Q: Which surface of human B- and T-lymphocyte attenuator does this 81-residue minibinder cover?

Target: KESCDVQLYIKRQSEHSILAGDPFELECPVKYCANRPHVTWCKLNGTTCVKLEDRQTSWKEEKNISFFILHFEPVLPNDNGSYRCSANFQSNLIESHSTTLYVTDVKSASERPSKDEMASEFHHHHHHHH

Starting binder: DLKKLFKKFKKRFEKYKGFSLEELKKQKELFLEAFEKEFEKLLKKIPKSKRKKIQRKYTSLRFELQDLFNNEIEKAEKKLQ

In silico complex, binder last:
């Protein structure tokens, strides 16, 4: 009765759009059997995923599932990029799909809703073109 | 609403028992994608302030459905050995 594996789940092609200066949390859902595995977050740099050893992380336990959380307090412009969580289980490396943070630099974030700036020149970073 | 969606998919899973190993692996992906798509429709009806909590519940239930398939795949693998 030990057909139990460690599983990590991040939805394929997941994305988050966040303003620099805001707090944020990336969650890595983890299913495990008897013992919680050691899980790490890393950030993609070219072909290598660089471990984020000095970042604030924590675990959140819920019934039947745990979440390994990477904290951004606050998100910085350099946090832009793709992240993945991984674990070693029985000498096997298990990796999640990556998730991408799109960080927008906040140049006038202190101004309330831009009373005037509705459709200035800015917009449309969102879908199309680039 | 999420409990009803989960029960629906749990019942739907029964038709895959006994499938070949190759078919189980293929259907697992399609099955989980379908569950996710229906969850996304349900999520749009949920107030934004409650979405994070229900997404966590969804993930837990998705793992349960994944386990059903993995157990069946394991059974099929043992038959080939």
């Amino acid at each position: 009765k030990e057909s139990c594996d460690v599983q990590l789940y991040i939805k394929r092609q997941s994305e988050h759009s966040i303003l620099a200066g805001d707090p944020f949390e990336l969650e890595c859902p983890v299913k495990y059997c008897a013992n919680r595995p050691h899980v790490t977050w890393c950030k993609l740099n070219g072909t290598t995923c660089v471990k984020l050893e000095d970042r604030q992380t924590s675990w959140k336990e819920e019934k039947n599932i745990s979440f390994f959380i990477l904290h951004f307090e606050p998100v910085l412009p350099n946090d832009n990029g793709s992240y993945r969580c991984s674990a070693n289980f029985q000498s096997n490396l298990i990796e999640s799909h990556s998730t991408t943070l799109y960080v927008t630099d906040v140049k006038s974030a202190s101004e309330r809703p831009s009373k005037d700036e509705m459709a200035s020149e800015f917009h449309h970073h969102h879908h199309h073109h680039h | 609403d999420l409990k009803k969606l989960f029960k629906k998919f749990k019942k739907r899973f029964e038709k895959y028992k006994g499938f070949s190993l190759e078919e189980l692996k293929k259907q697992k992906e399609l099955f989980l994608e379908a569950f996710e798509k229906e969850f996304e429709k349900l999520l749009k009806k949920i107030p934004k302030s409650k979405r994070k909590k229900i997404q966590r519940k969804y993930t837990s239930l998705r793992f349960e459905l994944q386990d059903l398939f993995n157990n069946e795949i394991e059974k099929a693998e043992k038959k080939l050995q």

A: It covers a patch of strands and neighbouring loops. On binder helix 3, F63 lies against target Q7, Y9, P29, K31 and I65, while binder R56 pairs with target E27 and E62. On helix 2, E36 and E40 pair with target K11. These structures and every gain or loss in binding are computed predictions, unconfirmed by measurement.

Q: As a first step, does E36K/E40R/R56F hurt binding?

A: Yes, it is predicted to hurt, so the starting design stays. The old residues form salt bridges with target K11, E27 and E62, and the variant cannot be placed reliably. Losing that charge matching is a plausible cause, though no single change can be blamed.

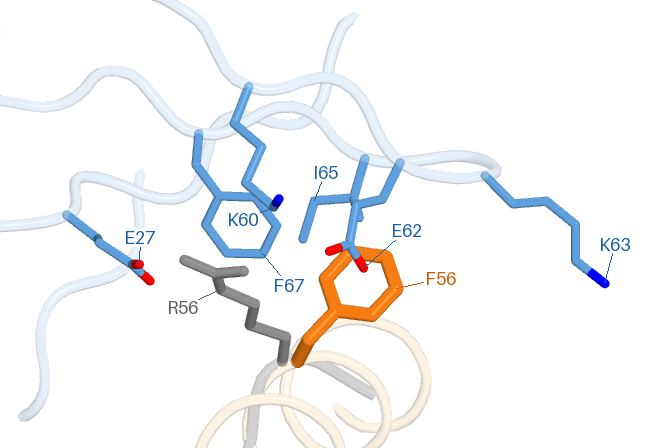
R56F laid onto the earlier pose near target E27, E62 and F67, with the old side chain gray, the new one orange and target residues blue. Here and below, any dashes link polar atoms that lie close in one sampled model; the text counts only contacts that most of the models share.

Q: Which binds more strongly, T59I or the starting design?

A: The variant is predicted to be stronger and becomes the best design so far. On helix 3, threonine rests against target P29 and I65. Isoleucine keeps both and reaches target Y9, suggesting that this nonpolar patch suits a larger hydrophobic side chain.

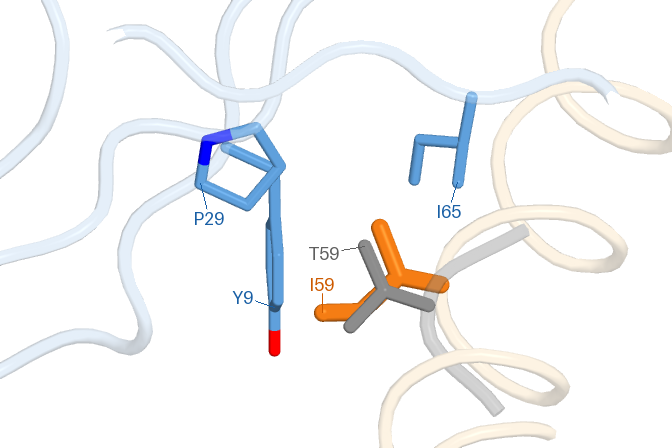
T59I beside target Y9, P29 and I65.

Q: Consider R56G/N71Y/E74W. Does it raise, lower or preserve binding?

A: It lowers predicted binding sharply and is dropped. Binder N71 and E74 only graze the start of the target chain, whereas R56 bridges to target E27 and E62. No dependable pose emerges. Glycine removes those bridges and may loosen helix 3, but the new aromatics could also contribute.

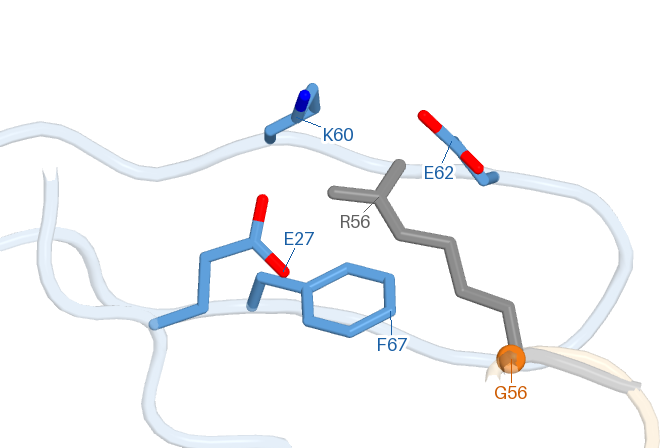
R56G laid onto the earlier pose near target E27, K60, E62 and F67.

Q: Does Y58Q/R62L/F63A hurt binding?

A: Yes, modelled binding weakens, and the set is discarded. Binder Y58 and R62 lean on target Y9, and F63 fills the middle of the site. The variant's placement is uncertain. Losing the F63 ring is a likely cause, although this step does not isolate it.

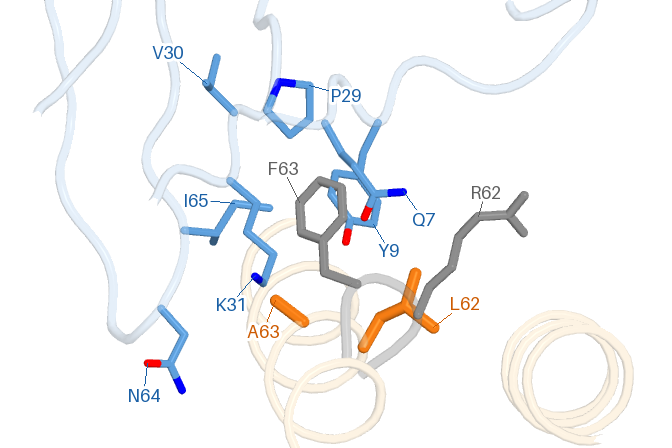
F63A and R62L near target Q7, Y9, P29 and I65.

Q: How does R62A rank against the best design so far?

A: The variant is predicted to be far stronger and is kept. Alanine still touches target Y9 from helix 3. Meanwhile, on helix 2, E29 gains a salt bridge to target R12 and a hydrogen bond to target H97, and binder L32 meets target R12. Removing a long, positive side chain may let the binder settle nearer that positive loop.

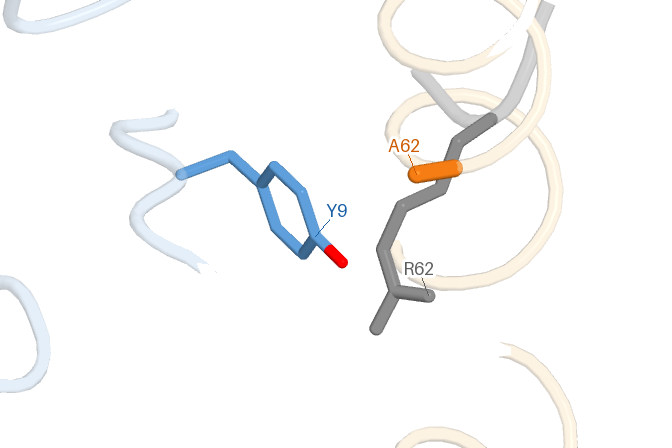
R62A beside target Y9.

Q: Does E29Y raise, lower or preserve binding?

A: It lowers computed binding greatly, so E29 stays. Tyrosine loses the links to target R12 and H97 and finds no lasting replacement, while binder L32 and E36 also lose contacts. The glutamate seems to help hold helix 2 against the target.

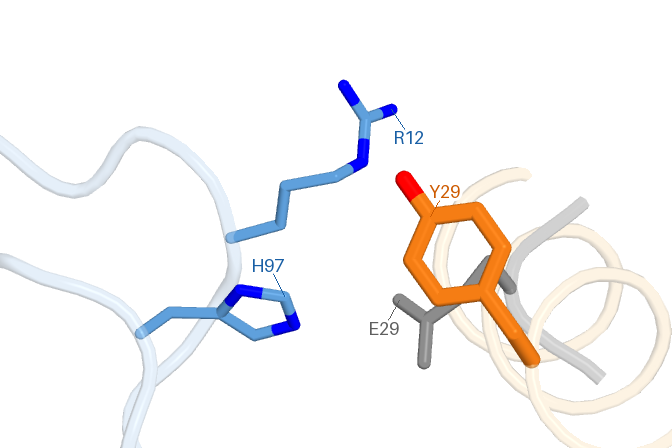
E29Y near target R12 and H97.

Q: Does Q66E hurt binding?

A: Yes, the predicted loss is large, and Q66 stays. From helix 3, glutamine hydrogen-bonds to target Q7 and the backbone of target L8. Glutamate merely rests against Q7, probably because it lacks the amide group that donates hydrogen bonds.

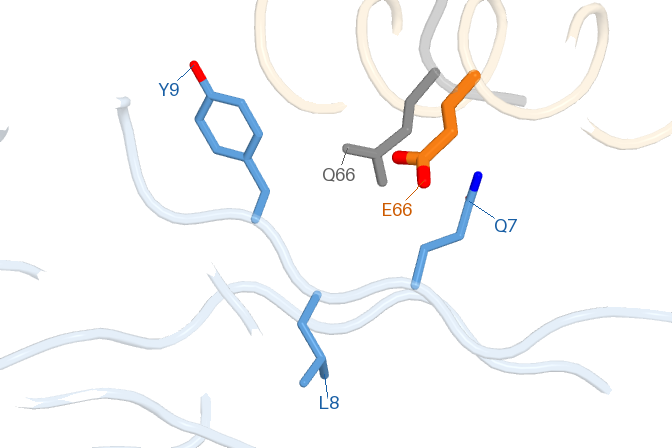
Q66E beside target Q7, L8 and Y9.

Q: Which binds more strongly, L32V/F63I/D67E or the best design so far?

A: The existing design is predicted to be far stronger and is retained. Binder L32 contacts target R12, binder F63 spans the central strands, and binder D67 skims target Q7. The variant has no trustworthy pose. Smaller, branched side chains may fill these spaces poorly, but the effects cannot be separated.

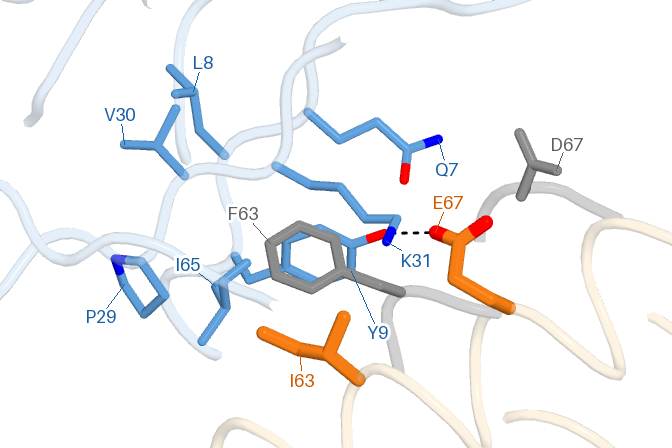
F63I and D67E near target Q7, Y9, P29 and K31.

Q: Consider F35W. Does binding rise, fall or hold?

A: It rises in the prediction, and W35 is carried forward. Phenylalanine at this helix 2 position makes no consistent target contact, and tryptophan only brushes target Y9. So light a touch does not really explain the gain.

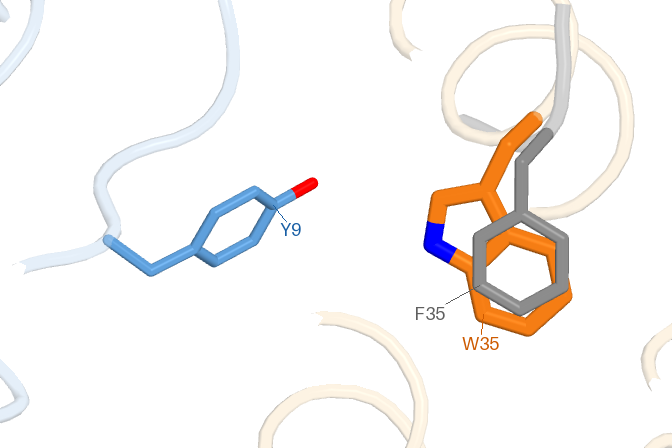
F35W near target Y9.

Q: Does L32F/L43K/D67S hurt binding?

A: No, it is predicted to help, and all three changes are kept. Binder F32 retains leucine's contact with target R12 and adds target Y9. Binder S67 hydrogen-bonds to target Q7, which aspartate hardly reaches. Binder position 43 stays off the interface. The wider ring and the small hydroxyl may both contribute.

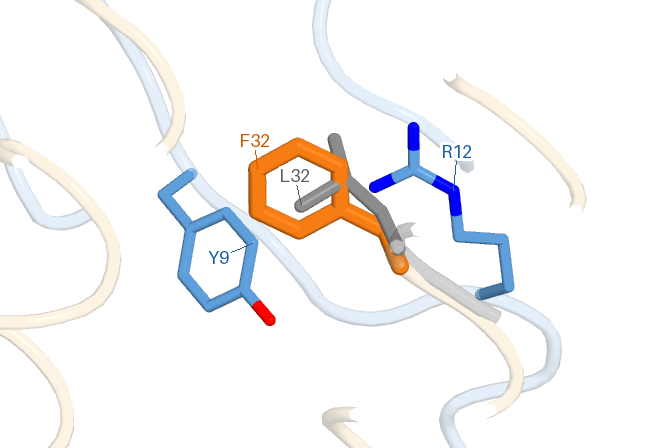
L32F beside target Y9 and R12.

Q: How does Q66L rank against the best design so far?

A: The existing design has the stronger modelled binding and stays. Leucine trades the hydrogen bonds to target Q7 and L8 for contact with target Y9, and binder F32 loses its packing. Nonpolar contact apparently cannot replace those bonds.

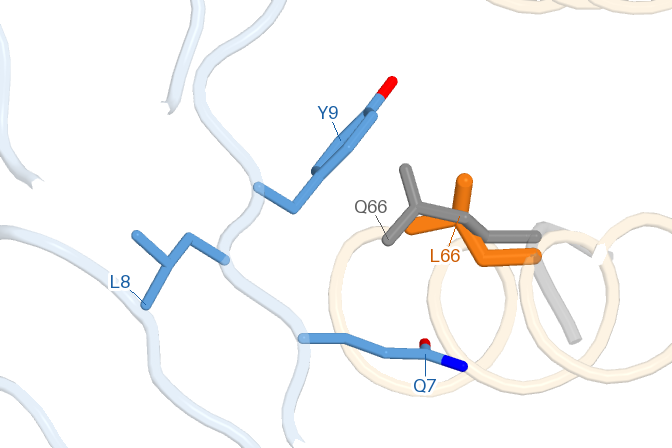
Q66L beside target Q7, L8 and Y9.

Q: Does E36Q raise, lower or preserve binding?

A: It lowers expected binding, so E36 remains on helix 2. Glutamine still touches target K11 and bonds to the backbone of target R12, but loses the salt bridge to that arginine and the contacts with target Y9. Since the side chains are similar in size, charge probably matters here.

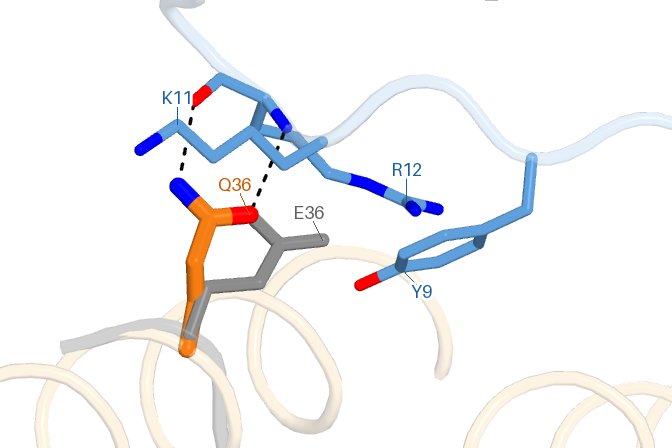
E36Q beside target Y9, K11 and R12.

Q: Does E33L/R56K/Q66I hurt binding?

A: Yes, predicted binding falls, and none is kept. Binder L33 sits more fully against target R12. However, binder K56 holds target E62 while losing target E27 and F67, and binder I66 touches target Q7 and Y9 without glutamine's hydrogen bonds. Either loss could outweigh the added packing.

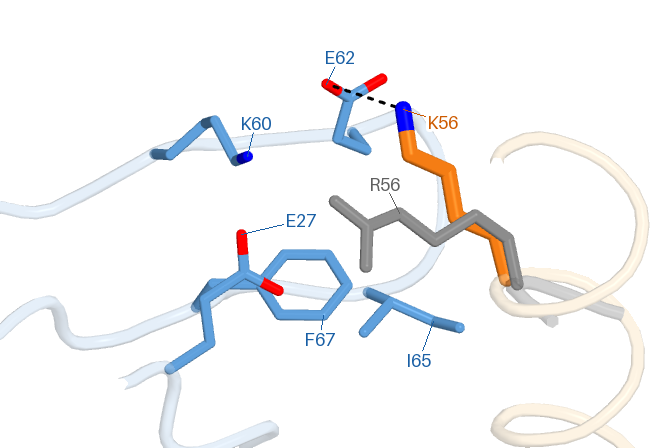
R56K near target E27, E62 and F67.

Q: Which is stronger, R12I on the binder or the best design so far?

A: Neither; their predicted binding looks equivalent, so the arginine stays. This position lies on helix 1, where neither side chain holds a contact with the target.

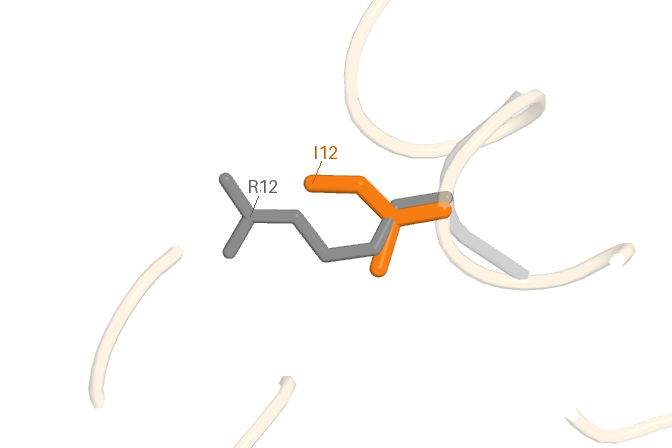
Binder R12I, with the old binder laid onto the new pose and no target residue close enough to draw.

Q: Consider I46L. Does binding rise, fall or hold?

A: It is predicted to hold, and I46 is retained. Both side chains sit in a binder loop without engaging the target, which fits the lack of effect.

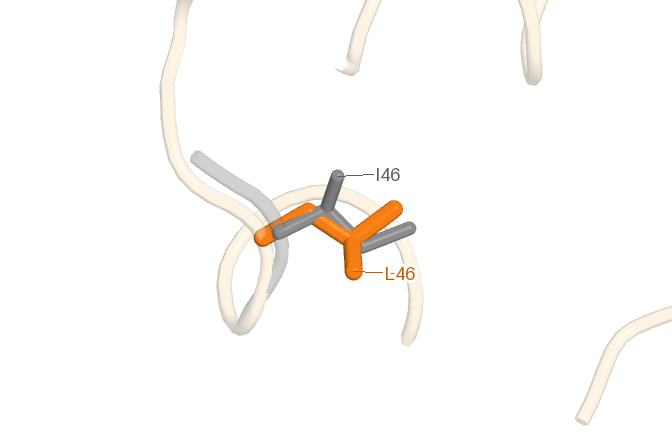
I46L, with no target residue close enough to draw.

Q: Does E29Q hurt binding?

A: Yes, computed binding drops, so E29 stays. Its salt bridge to target R12 becomes a hydrogen bond. Together with the tyrosine result, this suggests that the position needs a negative charge.

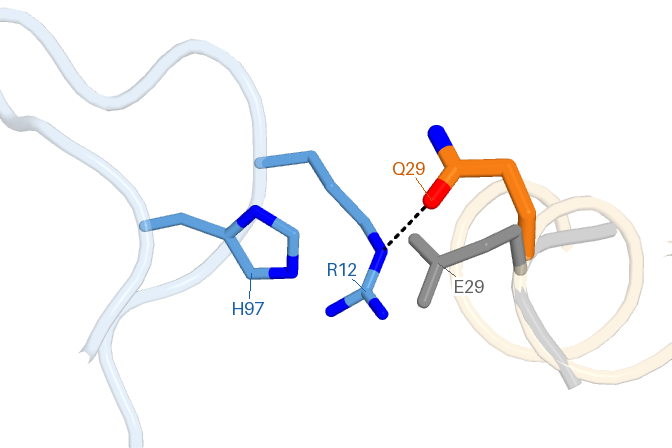
E29Q near target R12 and H97.

Q: How does F32E/E40K/Y58H rank against the best design so far?

A: The existing design is predicted to bind far more strongly and stays. Binder position 32 loses its packing against target Y9 and R12, position 40 loses its bridge to target K11, and position 58 goes from bonding with target Y9 to scarcely reaching it. The pose shifts, and binder E36 and Q66 lose bonds too. Stripping aromatic contact from target Y9 may be part of the cause.

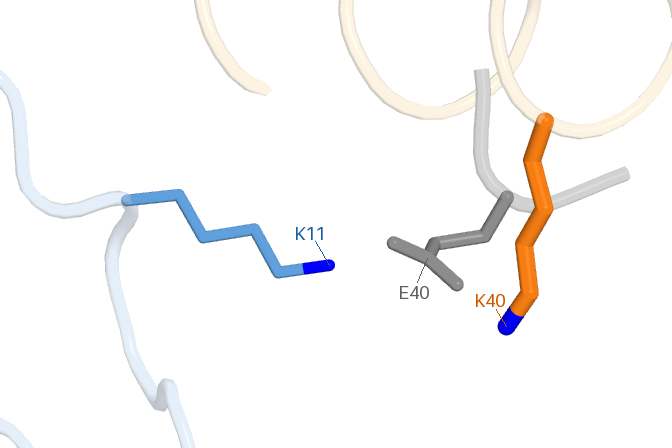
E40K near target K11.

Q: Does E40Q raise, lower or preserve binding?

A: It preserves predicted binding, and the design is left as it is. Glutamine gives up the salt bridge and only grazes target K11, so that bridge appears dispensable.

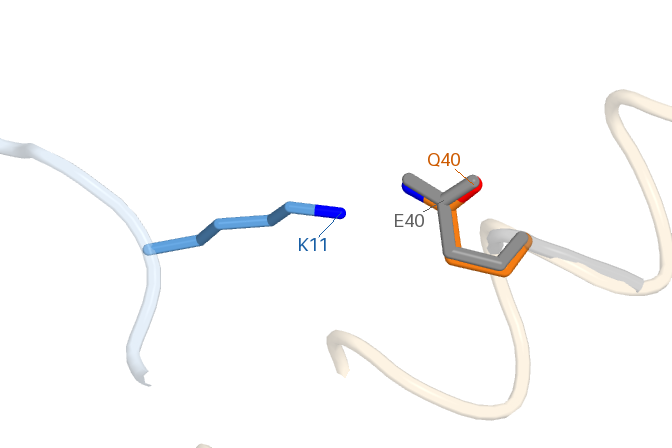
E40Q near target K11.

Q: Does Y58Q/S60E/I73F hurt binding?

A: No, it is expected to help, and these helix 3 changes are kept. Binder Q58 retains the hydrogen bond to target Y9 without tyrosine's packing. Where serine only skims target I65, binder E60 lies against target N64 and I65 and hydrogen-bonds to N64. Binder position 73 has no steady target contact either way. The longer reach at position 60 could explain the gain, but it is not tested alone.

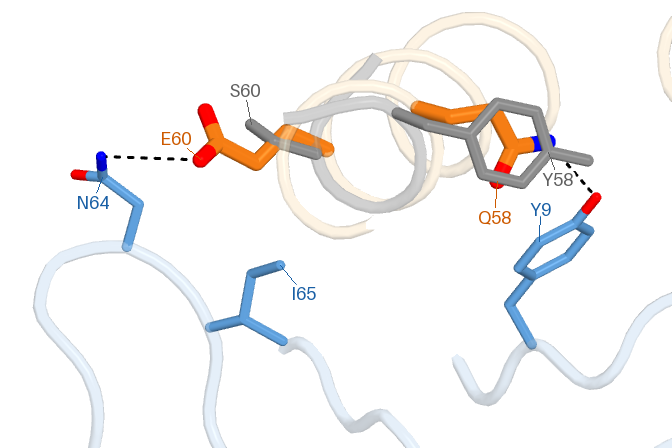
S60E and Y58Q near target Y9, N64 and I65.

Q: Which design comes out best overall?

A: The one carrying L32F/F35W/L43K/Y58Q/T59I/S60E/R62A/D67S/I73F. It is predicted to bind far better than the start, with a confidently modelled interface.

Its sequence is: DLKKLFKKFKKRFEKYKGFSLEELKKQKELFFEAWEKEFEKLKKKIPKSKRKKIQRKQIELAFELQSLFNNEFEKAEKKLQ

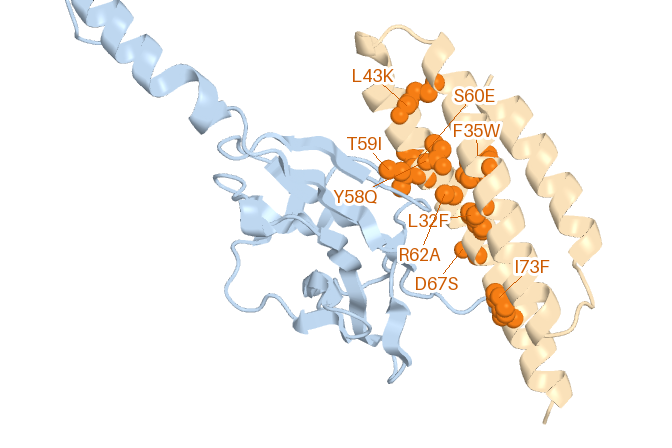
The final complex, with the target pale blue, the binder pale orange and side chains that differ from the start as orange spheres.

Q: What does this target want from a binder?

A: The predictions favor hydrophobic cover around target Y9 and P29, supplied by binder I59 and F63, with a small alanine at 62. Beside that patch, they favor hydrogen bonds from binder Q66 to target Q7 and the L8 backbone. Around target R12, they favor glutamates at binder 29 and 36, and tryptophan at 35 helps for unclear reasons.

Support for binder F32, E60 and S67, and for binder R56 facing target E27 and E62, comes only from combined changes, as does that for F63. Binder positions 12, 40 and 46 tolerate the single changes tried. The predictions argue against neutralizing binder 29 or 36, restoring arginine at 62, replacing the amide at 66 with an acid or a hydrophobe, and probably shrinking the ring at 63.